# Fitting a nanobody to a strand and a helix

A site where a strand runs beside a helix poses two chemical problems at once. The strand's backbone groups need hydrogen-bond partners at the proper distance and angle, while the oily side chains nearby form an uneven surface that a binder must match in shape. Here the site belongs to a ubiquitin-like domain-containing protein from Clostridia, and the binder is a 118-residue nanobody. Every structure described is a computational estimate rather than a measurement, as is every gain, loss or tie.

The target sequence: METIIVELFVPATSSTFDFQLPSTGRVCDIVNEIIRILEATQQNLQFDKELPVLCDLEHGRSLNPAAFIAQTGIHDGSRLMLI

The starting nanobody: EVQLVESGGGLVQPGGSLRLSCAASDYVLRTYTMGWYRQAPGKGREFVAAITPGGSIDYADSVKGRFTISRDNSKNTVYLQMNSLRAEDTAVYYCAATPDSPISPVYWGQGTQVTVSS

Residues are numbered sequentially along each chain, without an antibody numbering scheme. The nanobody meets the target mainly through its third binding loop, CDR3, with help from framework residues Tyr37 and Trp108. Each round mutates the baseline, meaning the best design so far, and is judged against it.

## CDR3 and its surroundings

What does P105I do to a nanobody whose Pro105 rests on the target's Phe19 and Ile37? It is predicted to improve binding, and the mutant becomes the baseline. Ile105 keeps both partners, and the binder's Ile103 now reaches Ile37 too. A larger, branched side chain probably fills the space between strand and helix better, though removing the proline ring may also let the loop settle differently.

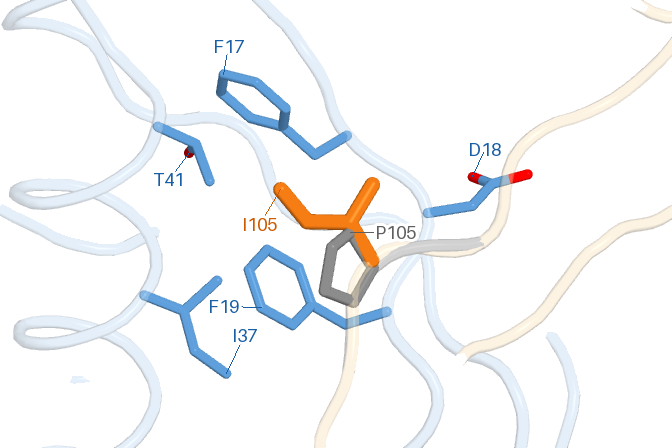
P105I, with the old side chain in gray, the new one in orange, and target residues including Phe19 and Ile37 in blue. In every panel, a dashed line is a polar contact in that particular model; a bond that most other predictions lack is treated as absent in the text.

Next door, the binder's Ser104 forms a backbone-to-backbone hydrogen bond with the target's Gln20. How does it take an aromatic ring, in S104Y? Predicted binding is far weaker, and the nanobody cannot be placed reliably on the target. Tyrosine has the same backbone groups as serine, so the trouble presumably comes from accommodating its side chain.

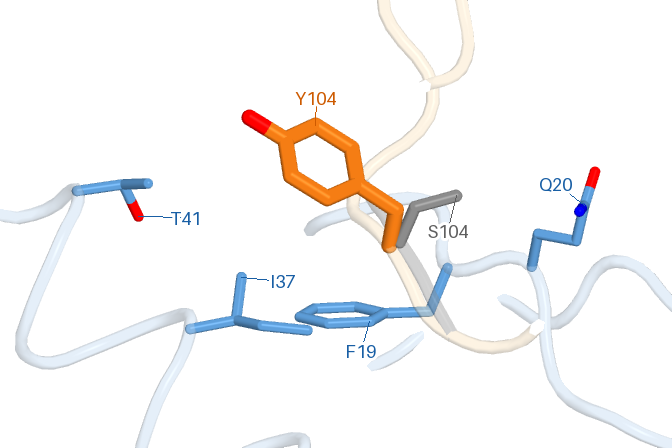
S104Y beside the target's Phe19, Gln20, Ile37 and Thr41.

Does M34L matter, given that Met34 in the binder's CDR1 has no consistent contact with the target? The design ranks about the same. Leucine makes no lasting contact either, as might be expected for an exchange of similar hydrophobic residues away from the interface. Like any tie, this leaves the baseline unchanged.

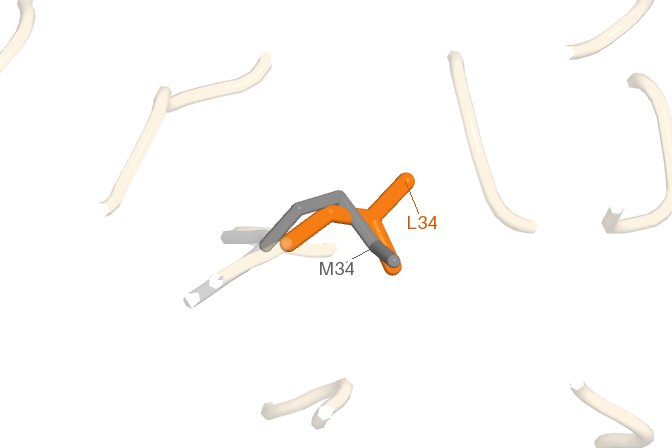
M34L, with no target residue near enough to be drawn.

The binder's Ile103 nestles among the target's Pro22, Ile30, Glu33 and Ile37. What happens with I103F? The mutant ranks far lower and yields no trustworthy bound arrangement. Both residues are hydrophobic, which points to shape: a broad, rigid ring may fit poorly within the loop as it stands in this baseline.

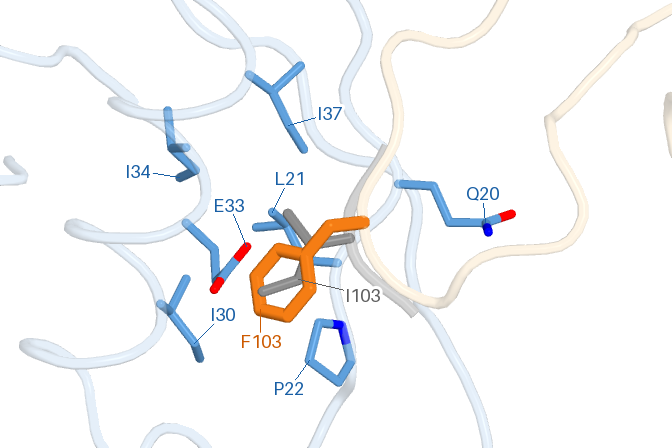
I103F among the target's Pro22, Ile30, Glu33 and Ile37.

Thr98, early in CDR3, only grazes the target's Gln20. What comes of lengthening it with T98R? Predicted binding is essentially unchanged. Arg98 lies against Gln20 and hydrogen-bonds to it, while the binder's Val106 loses contact with the target's Phe19. The gain and loss may cancel, or the new bond may be worth little more than the bonds to water it replaces.

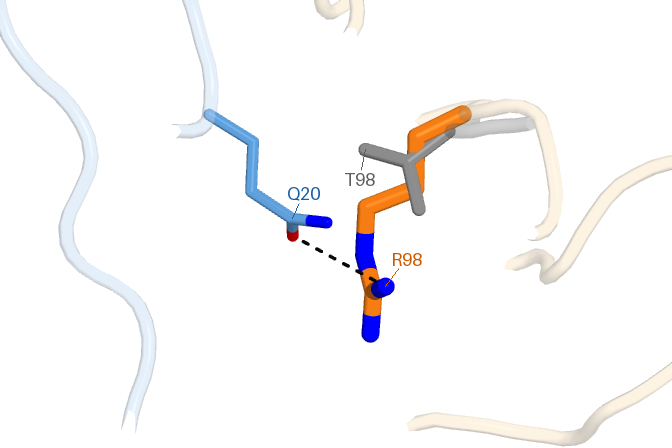
T98R next to the target's Gln20.

## Along the target's strand

The binder's Val106 pairs its backbone with the target's Asp18 and sits against Ile5, Asp18, Phe19 and Gln20. How does V106L, one carbon larger, compare? It is predicted to impair binding. Leu106 preserves the backbone bond and most of the packing but no longer touches Phe19. Valine branches right next to the backbone, which favors strand geometry, and that compact shape probably suits this spot better.

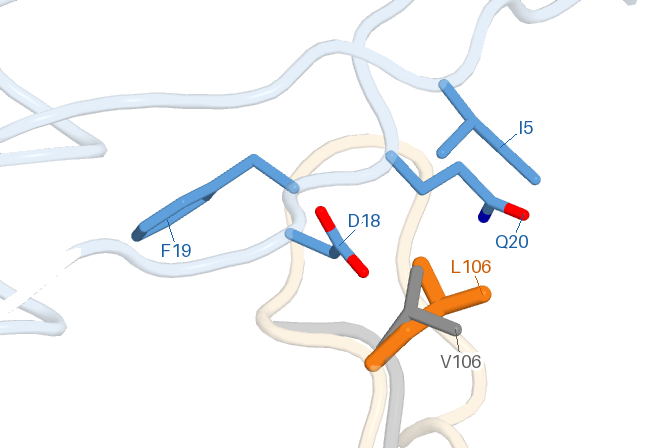
V106L with the target's Ile5, Asp18, Phe19 and Gln20.

What if S104W puts tryptophan in place of the serine whose backbone pairs with the target's Gln20? The design ranks far below the baseline. Yet the backbone bond survives, Trp104 meets the target's Ile37, and the binder's Pro102 and Ile103 pick up contacts with the target's Pro22 and Leu21, respectively. These contacts do not explain the drop. Strain from housing the large ring is one possibility.

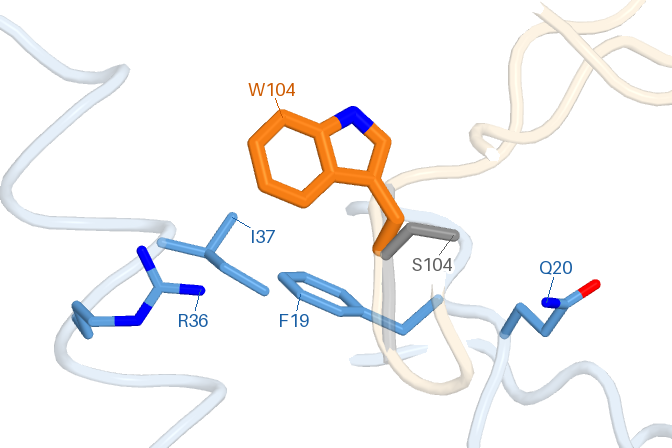
S104W near the target's Phe19, Gln20, Arg36 and Ile37.

How does V106Q fare, bringing an amide to where valine covers the target's Ile5 and the stretch from Asp18 to Gln20? Binding is predicted to be much weaker, and no dependable model of the complex emerges. Glutamine lacks valine's early branch, as leucine does, and it probably pays a further price for putting a polar group against the target's Ile5 and Phe19.

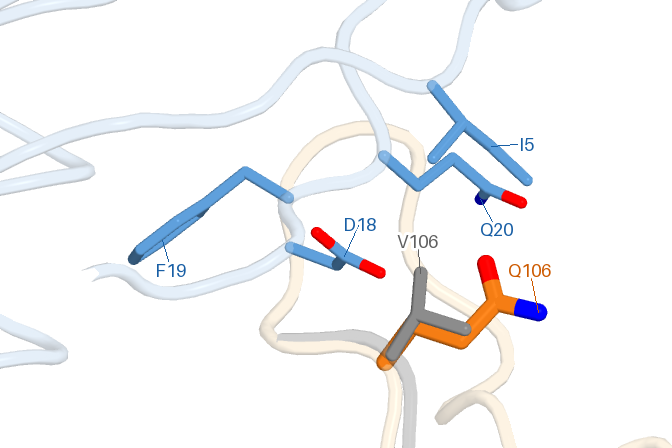
V106Q facing the target's Ile5, Asp18, Phe19 and Gln20.

## Between strand and helix

The binder's Ile105 bridges Phe19 on the target's strand and Ile37 on its helix. What is the effect of I105S? This mutation is predicted to impair binding severely, leaving the nanobody's placement uncertain. Serine is both smaller and more polar than isoleucine, and either difference could be responsible.

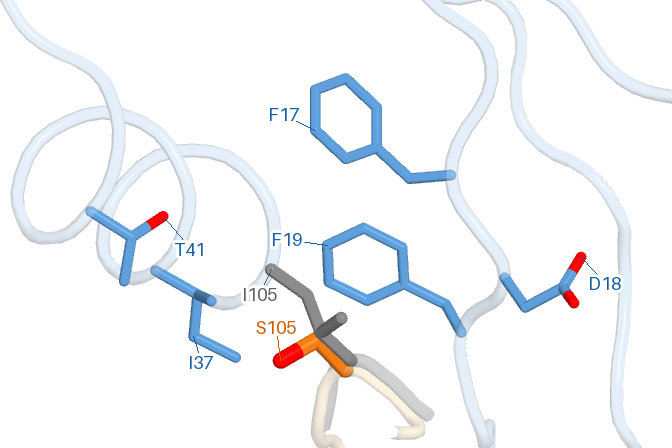
I105S with the target's Phe17, Phe19, Ile37 and Thr41.

And I105A, which keeps that same neighbor of the target's Phe19 and Ile37 nonpolar while shortening it? It also ranks far lower, again without a convincing docked structure. Serine's hydroxyl is therefore unlikely to be the whole explanation. The position seems to need enough hydrocarbon to span the gap.

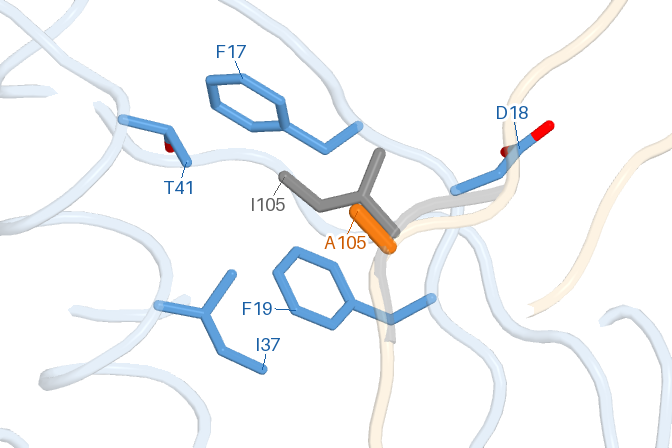
I105A beside the target's Phe19 and Ile37.

Where does I105E land, with a charged side chain replacing the isoleucine between the target's Phe19 and Ile37? Predicted binding is weaker, though the loss is smaller than with serine or alanine. Glu105 leans on the target's Phe17 and Phe19, and neither it nor the binder's Ile103 touches Ile37. Glutamate's methylene groups may preserve some packing, while its carboxylate is a poor match for an oily patch.

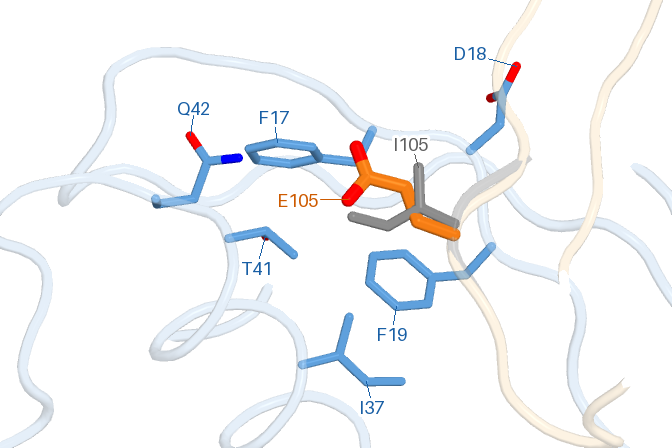
I105E among the target's Phe17, Phe19, Ile37 and Gln42.

## CDR2 and the middle of CDR3

Ser56, in the binder's CDR2, has no persistent partner on the target. Does adding a negative charge through S56E register? The ranking hardly moves. Glu56 finds no partner either, so its charge probably just faces water.

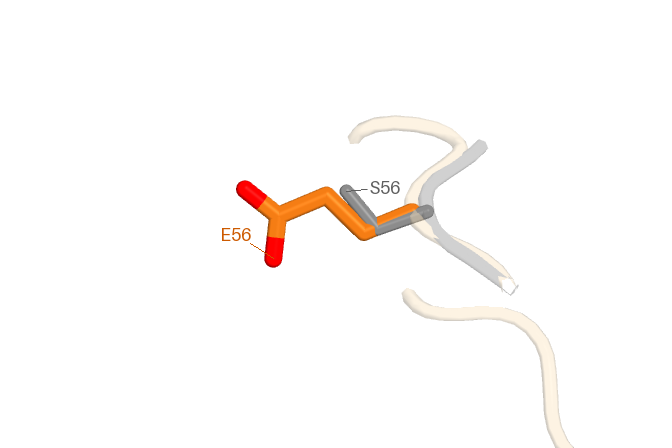
S56E, with no target residue within drawing range.

The binder's Ser101 makes a backbone hydrogen bond to the target's Gln20. What does S101H change? Predicted binding stays level. His101 retains the bond and also touches Glu33 on the target's helix, but that contact may be too exposed to contribute much.

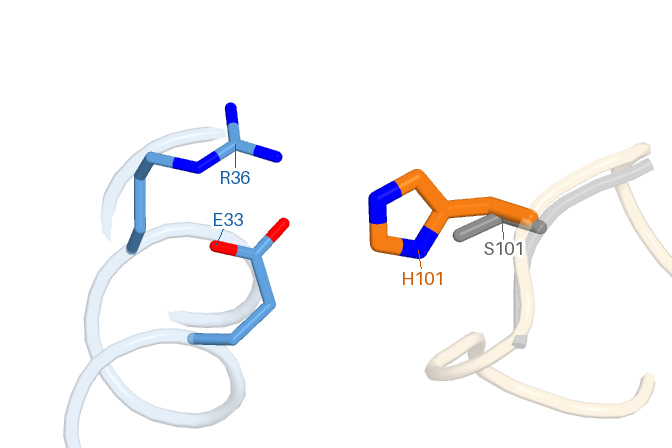
S101H near the target's Glu33 and Arg36.

What about S101R, which gives the same Gln20-bonded position a long, positively charged side chain? It ranks alongside the baseline. Arg101 keeps the backbone bond and forms no salt bridge with the target's Glu33. With serine, histidine and arginine all comparable, this position appears to contribute mainly through its backbone.

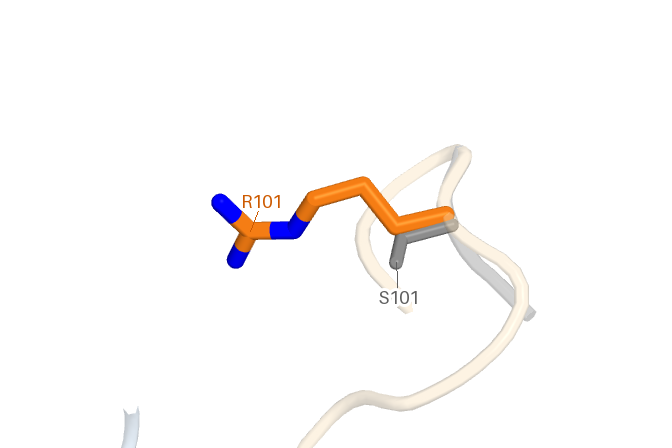
S101R, with no target residue close enough to appear.

How does I103V play out, trimming a carbon from the isoleucine that meets the target's Pro22, Ile30, Glu33 and Ile37? There is no clear change in predicted binding. Val103 gives up the target's Ile30 but reaches Phe19 and Ile34, and the binder's Pro102 gains contact with Pro22. The hydrophobic patch seems broad enough to offer a smaller residue an equivalent seat.

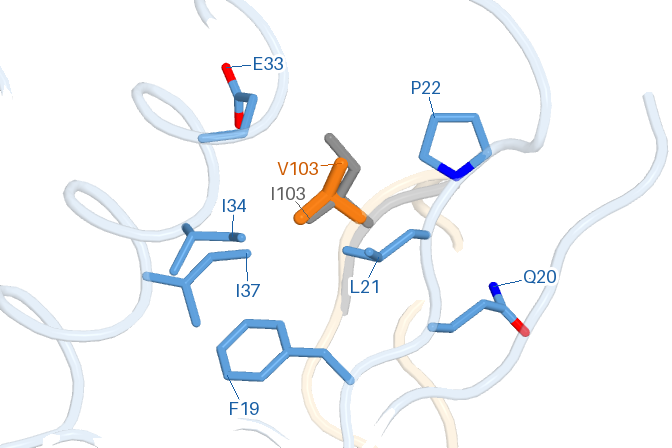
I103V with the target's Phe19, Pro22, Glu33, Ile34 and Ile37.

Ser104 still pairs its backbone with the target's Gln20. What follows from S104L, a replacement with no aromatic ring? Predicted binding is far weaker, and the binding geometry is left unresolved. Leucine, tyrosine and tryptophan are all much bulkier than serine, which suggests a size limit. Serine's own hydroxyl might also help shape the loop, and these mutations cannot separate the two ideas.

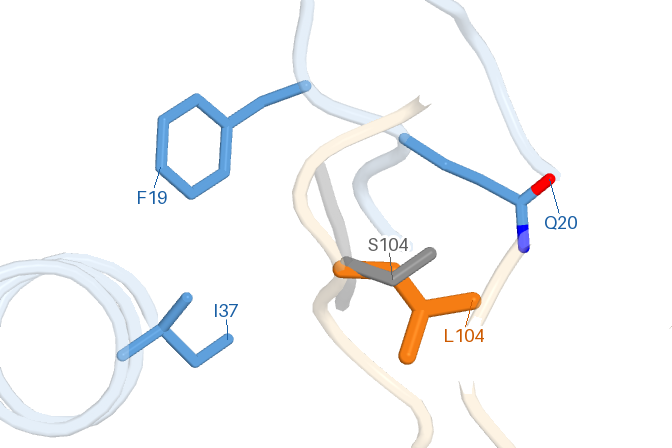
S104L beside the target's Phe19, Gln20 and Ile37.

## Around the target's helix and Pro22

Pro99, in CDR3, only brushes the target's Gln20. What happens when P99F puts phenylalanine there? The design ranks far higher and becomes the baseline. Phe99 lies against the target's Ile37, the binder's Ile105 extends to the target's Thr41, and its Pro102 settles on Pro22. The framework's Trp108 loses its packing against the target's Asp18 but keeps the hydrogen bond. The ring probably buries more of the helix's oily face, and releasing proline's backbone constraint may help too.

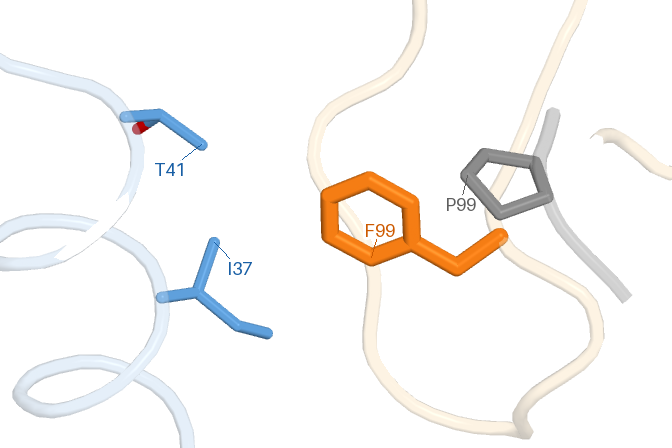
P99F with the target's Ile37 and Thr41.

With Phe99 in place, the binder's Ile103 still contacts the target's Pro22, Ile30, Glu33 and Ile37. How does I103F fare in this setting? It ranks about even with the baseline, so isoleucine stays. Phe103 trades the target's Ile37 for Leu21, and the binder's Ile105 gains the target's Phe17. The same mutation was very costly before P99F, so its effect depends on context. Plausibly, Phe99 now covers Ile37 and frees position 103 to shift.

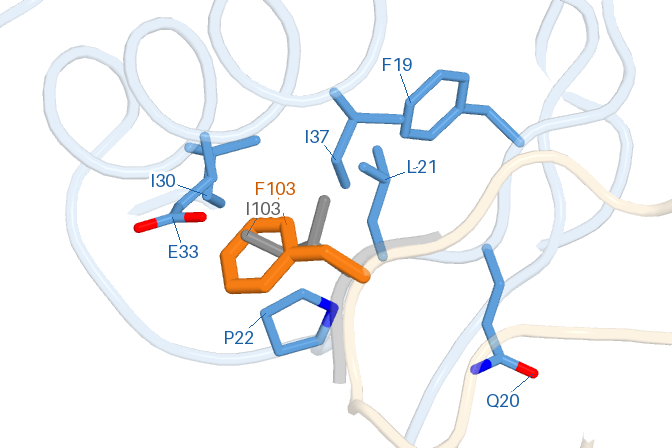
I103F near the target's Leu21, Pro22, Ile30 and Glu33.

The binder's Pro102 touches the target's Met1 and Pro22 and makes a backbone hydrogen bond to Gln20. What does removing its ring with P102A do? Predicted binding is about the same, and the mutation is not kept. Ala102 only skims the target's Thr3, Gln20, Leu21 and Pro22, suggesting that proline's contacts add little when the rest of the loop is anchored.

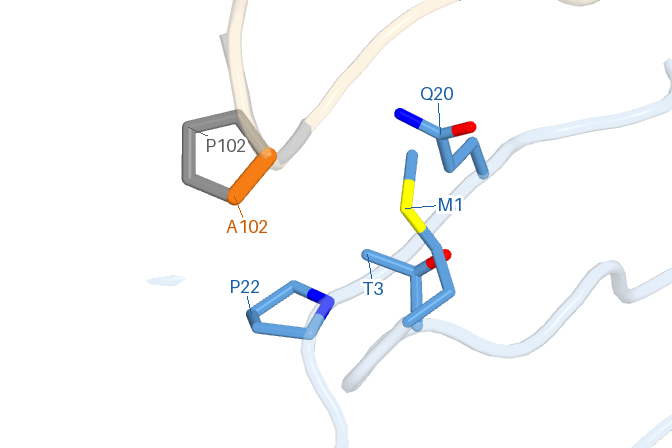
P102A with the target's Met1, Thr3, Gln20 and Pro22.

## What this target wants from a binder

The best design overall is P99F/P105I, which ranks far higher than the start and has a confidently predicted interface.

Its sequence: EVQLVESGGGLVQPGGSLRLSCAASDYVLRTYTMGWYRQAPGKGREFVAAITPGGSIDYADSVKGRFTISRDNSKNTVYLQMNSLRAEDTAVYYCAATFDSPISIVYWGQGTQVTVSS

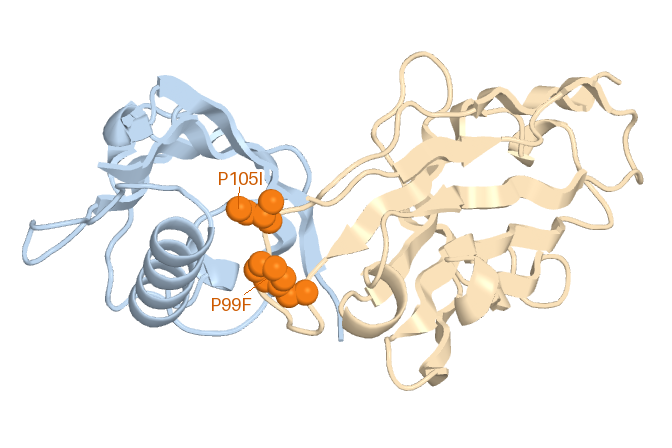
The final complex, with the target in pale blue, the binder in pale orange, and the P99F/P105I side chains as orange spheres.

The predictions favor a CDR3 that pairs with the target's strand while covering the hydrophobic face of the adjacent helix. The backbones of the binder's Ser104 and Val106 bond to the target's Gln20 and Asp18. In the framework, Tyr37 and Trp108 rest on the target's Ile5, and Trp108 also bonds to Asp18.

Among the side chains tried, the predictions prefer phenylalanine at 99 against the target's Ile37, isoleucine at 105 between its Phe19 and helix, compact valine at 106, and small serine at 104. Position 103 suits isoleucine or valine, with phenylalanine tolerated only once Phe99 is present.

They disfavor bulk at 104, small or charged residues at 105, and longer or polar residues at 106. The mutations tried at binder positions 34, 56, 98, 101 and 102 make little difference, even when they add a contact. The predicted gains come from fitting hydrophobic side chains around the target's Ile37 while leaving the backbone pairing intact.